The binder covers a patch of a DUF3558 domain-containing protein from Pseudonocardia, made of several strands, their neighbouring loops and a short stretch of helix. Aromatic and aliphatic side chains lie here among charged ones. The binder is an antibody Fv, and residues are numbered sequentially along each chain. All structures and binding effects described here are computed, not measured.

Target sequence: MLVPAARRTVLGVVSAAAIVGLTSCMSQSPDSAGDPALPARPAAVDVGGRHPCELLDTAQRSDLDLRDGKVDDATIGDLPAPTCGYLGSDETVDVNLQFIPVPVSRLLSDPRAVPIDVAGYRAAETVYPSGSYPSCEVGVDIDDSTSLRAQAMATSSNLQRSGMTDSDLCARARAVVSAALSSLLHH

Starting binder: VH: QVQLVQSGAEVKKPGASVKVSCKASGYTSTNYIISWVRQAPGQGIEWMGWINPNRGLTNYAQKVQGRVTMTTDRSTSTAYMDLRSLRSDDTAVYYCAREDLKHKFVPYEPTPDEVWGQGTTVTVSS VL: DVVMTQSPLSLPVTLGQPASISCRSSQSLLYLFVDTYLNWFQQRPGQSPRRLIYKASKRSSGVPDRFSGSGSGTDFTLKISRVEAEDVGFYYCMQQLYAPHTFGGGTKVEIK

The predicted pose of the binder on its target:
């Protein structure tokens, strides 16, 4: 029997189950509000102690139009977020590749996040508005506490002048994180 | 001992331009942003924008978009804010502030340290 | 634009007593549900602004521990545990998650 996955509805509601069949949005448990069930991962992902800078080889960087990466480790929520910073070869886009200490289920709780799939893995794609942080972030579900994330950022806030769109940034982030995921899966 | 020293007060007519400088001394960090804010007489603080020189990235408040250019000259450690087509409601004290960054991804991670310039009074009157 | 609303607009205080300033954001300032990008600034009369608090609760360098920040999401508080004479001036909250960065309208702190 196929049952729909949980939605990303964010409600802090204690529910009575009496009239669920007619309206599905009246109540949800606080523990499950905005916390959708994720599809099963096609295969387990083993990071193996690798740093994000180890995930893209020379051929992959060339195909992705990236220069050599530099370690640029960060913190998110005071937890380590190992990070590799790449400059695009034409210098119009920078890309950060990270393991972030935030699961995709939490990323999908952001109302701006769009659920997508990358090589069969659930991911969260989030666009910052044009002219604010001209960037797109794609985080992929690699385990219950961690996401593999690419953040593609325009190097100029003037997207109109560069001809670049939010869709272009998201496509770049998806391509990078897909290549990185492929590397994780084939070792 | 990091300091930001801004250029002196300016009196301008409507339609003119003003270029405020902000010179840093006492440090060598290369990963930072310079923010510009202003404060009209008797009013609160209004953000104008920021520049990240290493990334070539600027972000301007919509109210001044199209009239403002923020630049840096790293050989002199000086940031500039050029505001064009001045109007009387541009009368304000303009401040620069510098924040060193831990990493390059956004949103930028603030550090405990932050330095402000002394302010530059710009008066626009006919 | 994200609207930052401060309360109260004027806060008369007694030396040695605690003081508290509130700030409300029209949008959540929580990034990835873990970091909150809310700052507090102090501006003494005739001086440049000075950041007291960043990321809602972290003190900037050189800020006395009598200043503390709290809150997450949309509701924030700056506390001064024991007011001193040099604490007179204006206090502003500011959000640093969305451009344009926006400030609250300010709270004037003055000695009774």
């Amino acid at each position: 029997m196929l049952v729909p996955a949980a939605r990303r509805t964010v409600l802090g509601v204690v529910s009575a189950a009496a009239i669920v069949g007619l309206t599905s949005c009246m109540s949800q448990s606080p523990d499950s509000a905005g916390d959708p069930a994720l599809p099963a991962r096609p295969a387990a992902v083993d990071v193996g102690g690798r740093h994000p800078c180890e995930l893209l080889d020379t051929a992959q960087r060339s195909d992705l139009d990236l220069r050599d990466g530099k370690v640029d480790d960060a913190t998110i929520g005071d937890l380590p977020a190992p990070t590799c910073g790449y400059l695009g070869s034409d210098e119009t886009v920078d890309v950060n590749l990270q393991f972030i200490p935030v699961p995709v289920s939490r990323l999908l709780s952001d109302p701006r996040a769009v659920p997508i799939d990358v090589a069969g893995y659930r991911a969260a794609e989030t666009v910052y508005p044009s002219g604010s942080y001209p960037s797109c972030e794609v985080g992929v579900d690699i385990d219950d506490s961690t996401s593999l994330r690419a953040q593609a950022m325009a190097t100029s806030s003037n997207l109109q002048r560069s001809g670049m769109t939010d869709s272009d940034l998201c496509a770049r982030a998806r391509a990078v994180v897909s290549a990185a995921l492929s590397s994780l899966l084939h070792h | 001992q990091v300091q930001l020293v801004q250029s002196g007060a300016e009196v301008k007519k409507p339609g003119a331009s003003v270029k405020v400088s902000c010179k840093a001394s006492g440090y060598t960090s290369t990963n930072y942003i310079i923010s510009w804010v202003r404060q009209a007489p008797g009013q609160g603080i209004e953000w104008m924008g920021w520049i990240n020189p290493n990334r070539g990235l600027t972000n301007y408040a919509q109210k001044v978009q199209g009239r403002v250019t923020m630049t840096t000259d790293r050989s002199t450690s000086t940031a500039y804010m050029d505001l064009r087509s001045l109007r009387s409601d541009d009368t304000a004290v303009y401040y620069c502030a510098r924040e060193d960054l831990k990493h390059k991804f956004v949103p930028y991670e603030p550090t405990p340290d932050e330095v402000w310039g002394q302010g530059t009074t710009v008066t626009v009157s006919s | 634009d994200v609207v930052m609303t401060q309360s109260p607009l004027s806060l008369p205080v007694t030396l040695g007593q605690p003081a508290s300033i509130s700030c409300r954001s029209s949008q959540s300032l929580l990034y990835l549900f873990v970091d909150t990008y809310l700052n507090w600034f102090q501006q003494r009369p005739g001086q440049s602004p000075r950041r007291l608090i960043y990321k809602a609760s972290k003190r900037s360098s050189g800020v006395p521990d009598r200043f503390s920040g709290s809150g997450s999401g949309t509701d924030f508080t700056l506390k001064i545990s024991r007011v001193e004479a040099e604490d007179v001036g204006f206090y502003y909250c500011m959000q640093q998650l969305y451009a344009p960065h926006t400030f609250g309208g300010g709270t004037k702190v003055e000695i009774k």

Each design is built on the reference, the best binder so far, which at first is the starting one.

Heavy-chain P107I/E109S alters CDR-H3, where Pro107 has no stable contact and Glu109 only grazes target Thr75. The pair probably leaves the binder holding the target less tightly, the prediction says. Neither new residue finds a partner, the binder shifts, and heavy-chain His103 leaves target Ala74. A change in loop shape may be responsible.

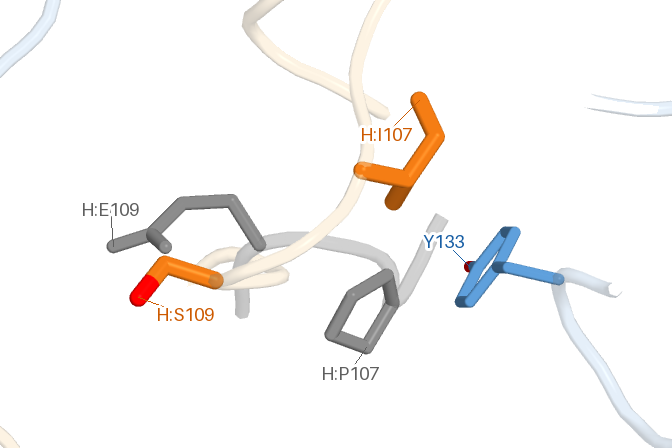
Heavy-chain P107I/E109S near target Tyr133, with the old binder overlaid on the new pose, old side chains gray, new ones orange and target residues blue. Only one of the repeated predictions is pictured each time, with dashes for its possible hydrogen bonds; the text counts only contacts that most of the models share.

Heavy-chain T58L/P107F comes with light-chain F33M. Thr58 brushes target Ser157, Pro107 is unengaged, and Phe33 rests on target Arg106, Ser109 and Asp110. By the model's reckoning, this variant is a stronger binder, and it becomes the reference. Leu58 and Met33 keep their predecessors' contacts, while Phe107 meets target Tyr133. In the shifted pose, the light-chain Leu30 backbone also hydrogen-bonds to target Arg112. The new aromatic pairing is a plausible cause, though no mutation is tested alone.

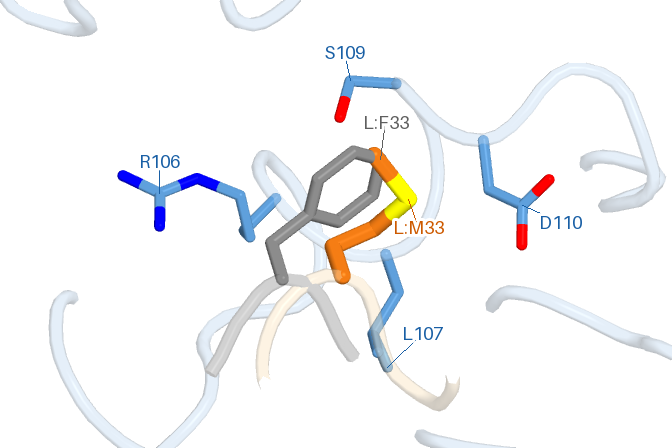
Light-chain F33M beside target Arg106, Leu107, Ser109 and Asp110.

Heavy-chain K104Y is paired with light-chain M33F. Lys104 bonds through its backbone to target Asp72, and Met33 lies against target Arg106, Ser109 and Asp110. Introducing both is predicted to leave binding about the same, so the reference stays. Tyr104 only skims Asp72, while Phe33 covers the same residues as methionine. Either side chain seems acceptable at light-chain position 33, unless the two mutations offset each other.

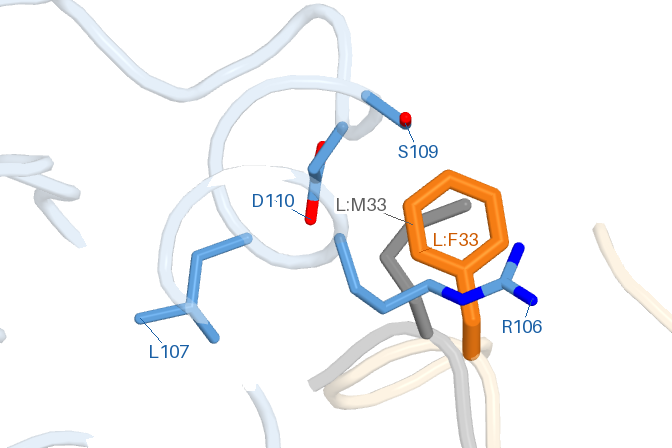
Light-chain M33F with target Arg106, Leu107, Ser109 and Asp110.

In light-chain L32F/L97M/H101R, the outgoing Leu32 contacts target Ile76 and Arg149, Leu97 grazes target Arg112, and His101 has no regular partner. The modelled binder probably grips less tightly, and the mutations are dropped. Phe32 meets target Leu107, Glu137 and Arg149, Met97 reaches target Tyr128, and Arg101 stays unengaged. The added packing does not explain the loss, although a bulky ring may sit poorly against two charged groups.

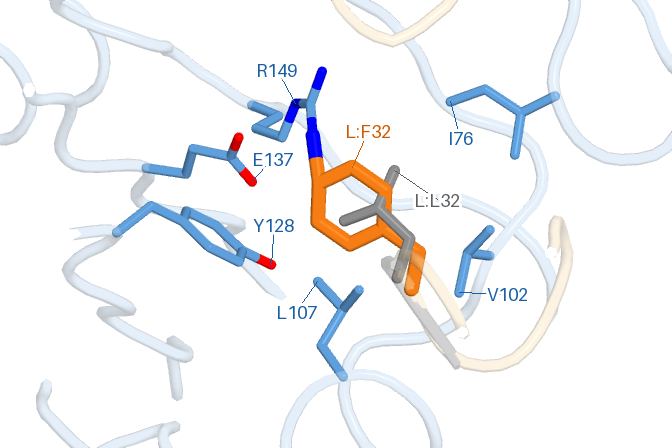
Light-chain L32F among target Ile76, Leu107, Glu137 and Arg149.

Heavy-chain F105H joins light-chain V34W/H101N. Phe105 nestles against target Lys70, Asp72, Gly85 and Leu87, its backbone bonding to Asp72 and Asn96. Val34 touches target Ile76, and His101 makes no lasting contact. The model rates this variant a far weaker binder than the reference. The pose moves, and His105 keeps only Lys70 and Leu87. Trp34 spreads over target Ile76, Gly77 and Leu79, and Asn101 bonds to the target Leu2 backbone. The smaller, more polar histidine may fill the phenylalanine's site badly, and tryptophan may help displace the binder.

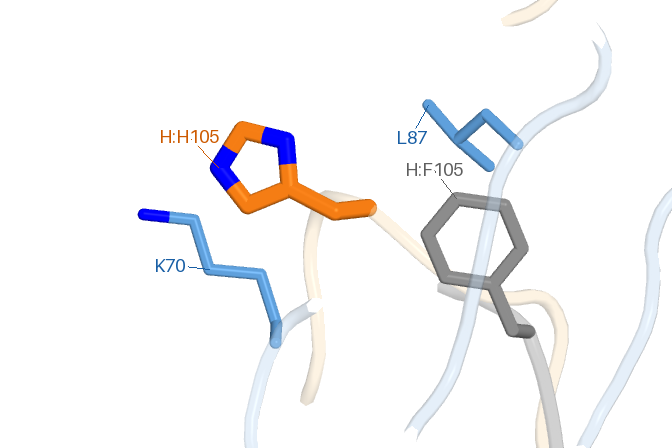
Heavy-chain F105H by target Lys70 and Leu87, with the old binder overlaid on the new pose.

Heavy-chain Y108F accompanies light-chain L32S. Tyr108 lightly touches target Gln98 and Gln151, while Leu32 leans on target Ile76 and Arg149. Introducing the pair is expected to raise binding, and this design becomes the reference. Ser32 hydrogen-bonds to Arg149, whereas Phe108 merely brushes target Tyr128, Ser135 and Glu137. A small hydroxyl plausibly suits the arginine's charged end better than a hydrocarbon does, though Phe108 could also contribute.

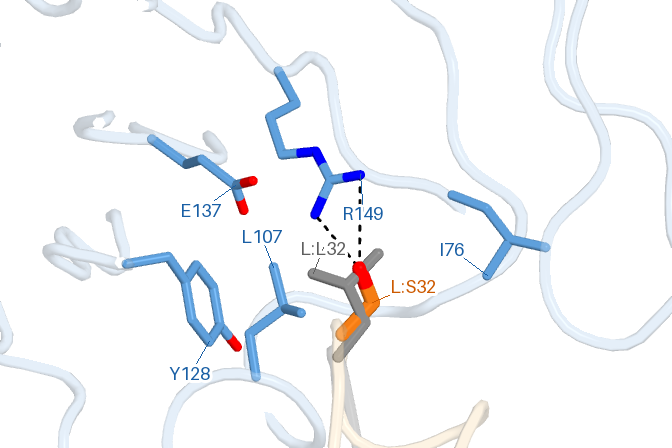
Light-chain L32S amid target Ile76, Tyr128, Glu137 and Arg149.

Light-chain Y31W/M33D/Y98F spans two loops. Tyr31 sits against target Tyr128 and Glu137 and hydrogen-bonds to Glu137 and Gln151. Met33 covers target Arg106, Ser109 and Asp110, and Tyr98 bonds to target Arg112. These mutations probably leave the computed complex much less tightly bound, and none is kept. Trp31 retains the packing without the hydrogen bonds, and Phe98 loses its bond too. Asp33 forms a salt bridge with Arg106 and bonds to Ser109. Losing both tyrosine hydroxyls may outweigh those gains.

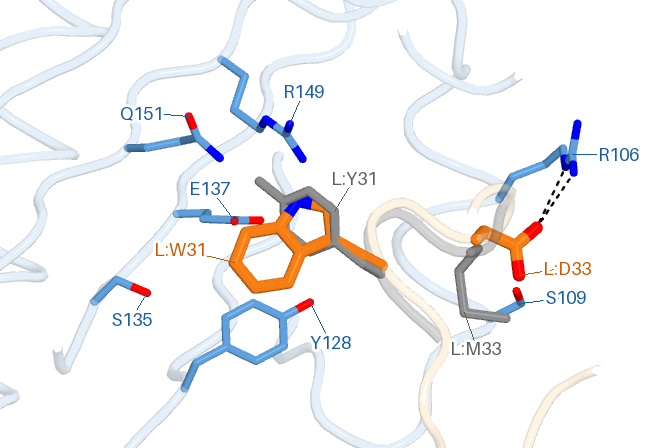
Light-chain Y31W/M33D with target Arg106, Ser109, Tyr128, Glu137 and Gln151.

Heavy-chain L58W is combined with light-chain S28Y/S32A. The Leu58 and Ser28 backbones bond to target Tyr133 and Arg112 respectively, and Ser32 bonds to target Arg149. By the model's estimate, this is a much weaker binder than the reference. Both new aromatics preserve those backbone bonds, but Ala32 loses the bond to Arg149. The binder also shifts, and heavy-chain Phe105 leaves target Tyr86 and Asp94. The missing hydroxyl, the added bulk or both could be the cause.

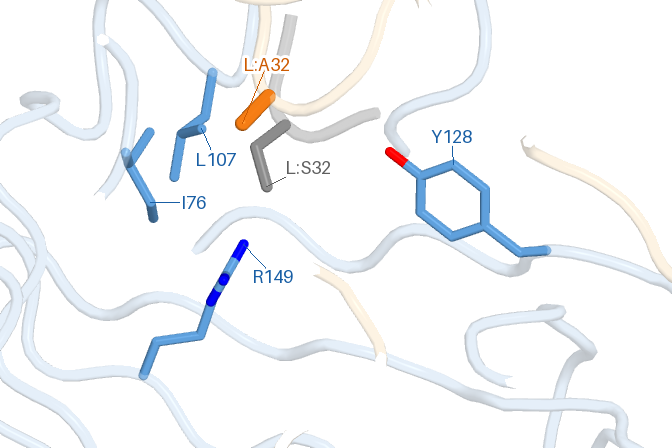
Light-chain S32A near target Ile76, Leu107, Tyr128 and Arg149.

Light-chain Y31W/S32R/H101M replaces Tyr31, bonded to target Glu137 and Gln151, Ser32, bonded to target Arg149, and the unengaged His101. Introducing them is predicted to lower binding sharply, so the reference holds. In an altered pose, Trp31 makes only glancing contacts. Arg32 forms salt bridges with target Asp110 and Glu137 but lies close to Arg149. That repulsion and the lost tyrosine contacts likely cost more than the bridges return.

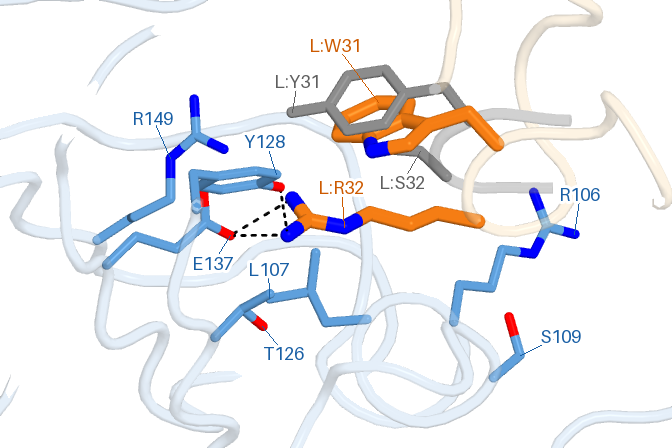
Light-chain Y31W/S32R near target Tyr128, Glu137 and Arg149, with the old binder overlaid on the new pose.

Heavy-chain N59Q/F108Y changes Asn59, which rests on target Ser157, and Phe108, which skims target Tyr128, Ser135 and Glu137. The modelled binder probably holds on more tightly, and it becomes the reference. Gln59 hydrogen-bonds to the backbone of target Gly131 and Ser132, while the restored Tyr108 and heavy-chain Arg55 both settle against target Tyr133. Glutamine's extra methylene may bring its amide within reach of that loop, but the two mutations' effects cannot be separated.

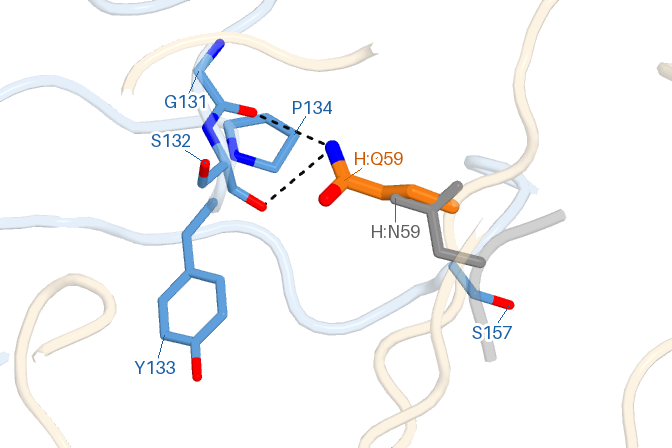
Heavy-chain N59Q beside target Gly131, Ser132, Tyr133 and Ser157.

Light-chain Y31T/D35T removes the ring that contacts target Tyr128, Glu137 and Gln151, and the carboxylate bonded to the target Gly77 backbone. The model judges this variant a far weaker binder, and it is set aside. Thr31 keeps only Tyr128, Thr35 has no stable partner, and light-chain Met33 slips off target Arg106 and Asp110. Threonine carries a hydroxyl but is presumably too short to stand in for tyrosine.

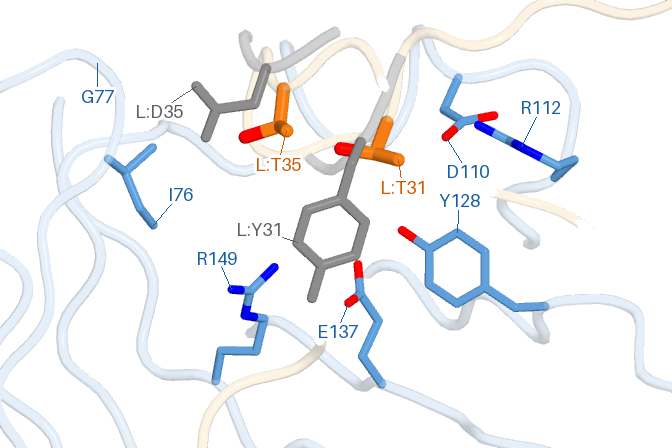
Light-chain Y31T/D35T with target Gly77, Tyr128, Glu137 and Arg149.

Heavy-chain F107P and light-chain M33F restore two starting residues. Phe107 currently lies on target Tyr133, and Met33 on target Arg106 and Asp110. Introducing both is expected to lower binding greatly, and neither is kept. Pro107 touches target Tyr133, Gln151 and Met153, and Phe33 adds target Ser109, but heavy-chain Trp50 and Arg55 lose Tyr133. Since M33F appears tolerated in an earlier design, proline is the likelier cause, perhaps by disturbing the cluster around Tyr133.

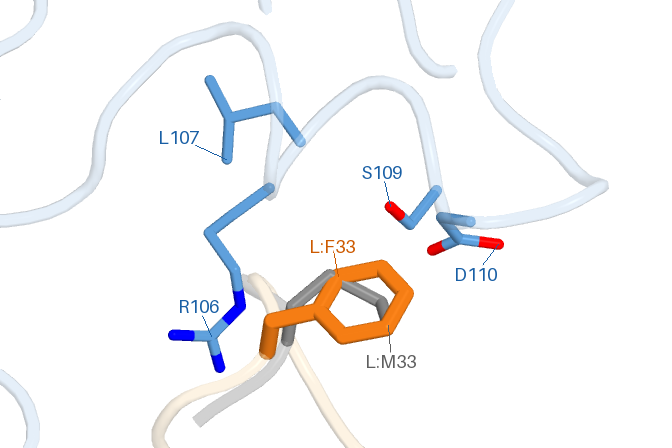
Light-chain M33F against target Arg106, Leu107, Ser109 and Asp110.

Light-chain S32E/V34N exchanges the serine bonded to target Arg149 and the valine tucked against target Ile76, Gly77 and Val102. The pair probably leaves predicted binding much looser than the reference's. Glu32 forms a salt bridge with Arg149 but approaches the negative target Glu137, and Asn34 only grazes Gly77. With opposite charges side by side, this site may repel glutamate and arginine alike, and the lost hydrophobic packing may add to the cost.

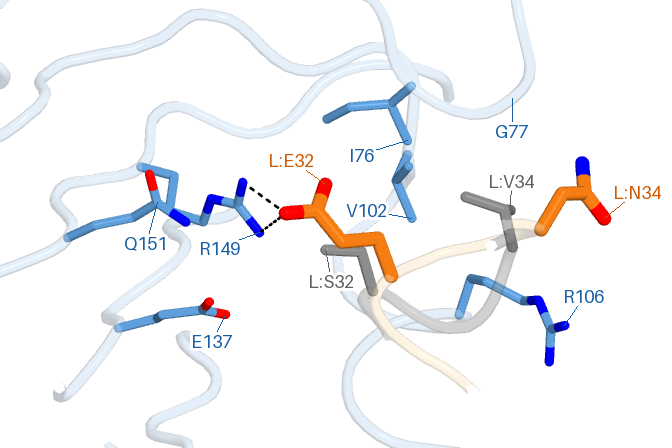
Light-chain S32E/V34N among target Ile76, Gly77, Val102, Glu137 and Arg149.

Heavy-chain L58I comes with light-chain S32L/M33F. The Leu58 backbone bonds to target Ser157, Ser32 bonds to target Arg149, and Met33 contacts target Arg106 and Asp110. By the model's reckoning, this variant binds far more weakly than the reference. Ile58 moves its backbone bond to target Ser156, Leu32 trades Arg149 for target Ile76, and Phe33 adds target Ser109. Heavy-chain Trp50 and Arg55 again leave target Tyr133. This fits a preference for serine at light-chain position 32, though β-branched isoleucine may also strain CDR-H2.

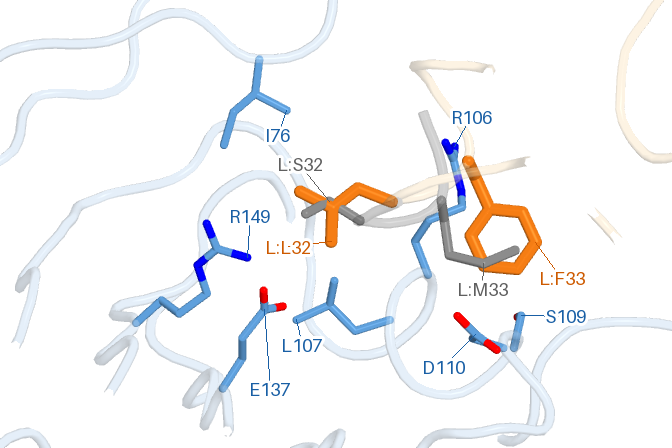
Light-chain S32L/M33F near target Ile76, Arg106, Asp110 and Arg149.

In light-chain Y98H/A99S, the original Tyr98 bonds to target Arg112 and rests on target Ser130, with which Ala99 pairs backbone to backbone. Introducing these mutations is computed to lower binding, so the reference stays. Ser99 preserves the backbone bond, but His98 only brushes target Arg112, Ser130 and Gly131. The shorter histidine probably cannot reproduce the tyrosine's hydrogen bond.

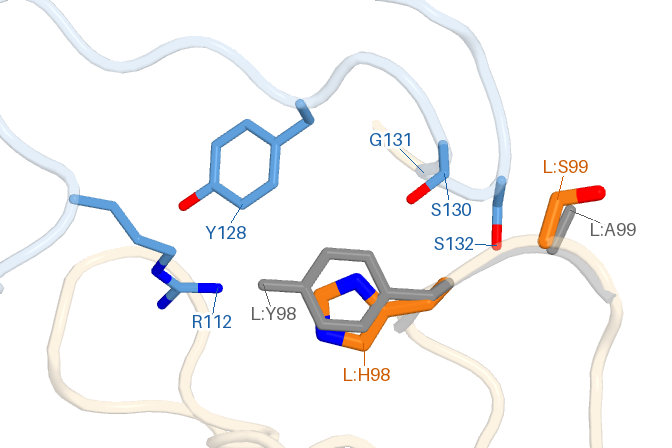
Light-chain Y98H/A99S beside target Arg112, Ser130, Gly131 and Ser132.

The best design overall carries heavy-chain T58L/N59Q/P107F and light-chain L32S/F33M. It is predicted to bind far better than the starting binder, with a confidently modelled interface.

Final binder: VH: QVQLVQSGAEVKKPGASVKVSCKASGYTSTNYIISWVRQAPGQGIEWMGWINPNRGLLQYAQKVQGRVTMTTDRSTSTAYMDLRSLRSDDTAVYYCAREDLKHKFVFYEPTPDEVWGQGTTVTVSS VL: DVVMTQSPLSLPVTLGQPASISCRSSQSLLYSMVDTYLNWFQQRPGQSPRRLIYKASKRSSGVPDRFSGSGSGTDFTLKISRVEAEDVGFYYCMQQLYAPHTFGGGTKVEIK

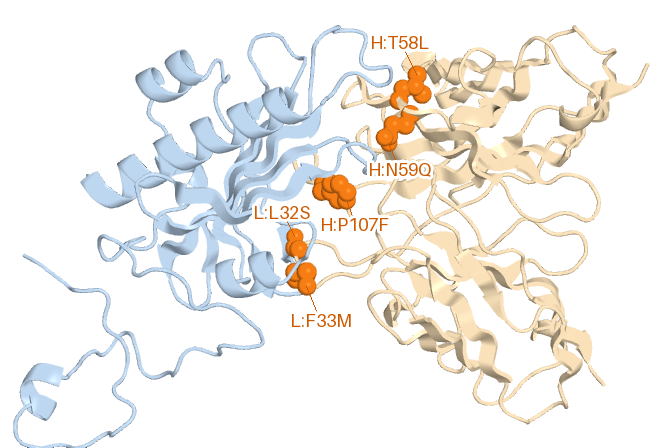
The whole final complex, with the target pale blue, the binder pale orange and side chains that differ from the start as orange spheres.

Because the mutations come in groups, preferences at single positions remain inferences. On the heavy chain, the predictions favor surrounding target Tyr133 with Trp50, Arg55, Leu57, Phe107 and Tyr108, while the Gln59 amide reaches the adjacent target backbone. They also favor the hydrophobic ring of heavy-chain Phe105 over target Gly85, Tyr86 and Leu87.

On the light chain, they favor hydrogen-bonding tyrosines at 31 and 98, and a small, neutral serine at 32 facing target Arg149. Position 33 appears to accept methionine or phenylalanine, while compact, nonpolar Val34 and hydrogen-bonding Asp35 suit the target around Ile76 and Gly77. The predictions argue against charge, bulk or a missing hydroxyl at light-chain position 32, against replacing either of those tyrosines, and against histidine at heavy-chain 105 or proline at 107. They do not reward new salt bridges bought at the expense of existing hydrogen bonds and packing.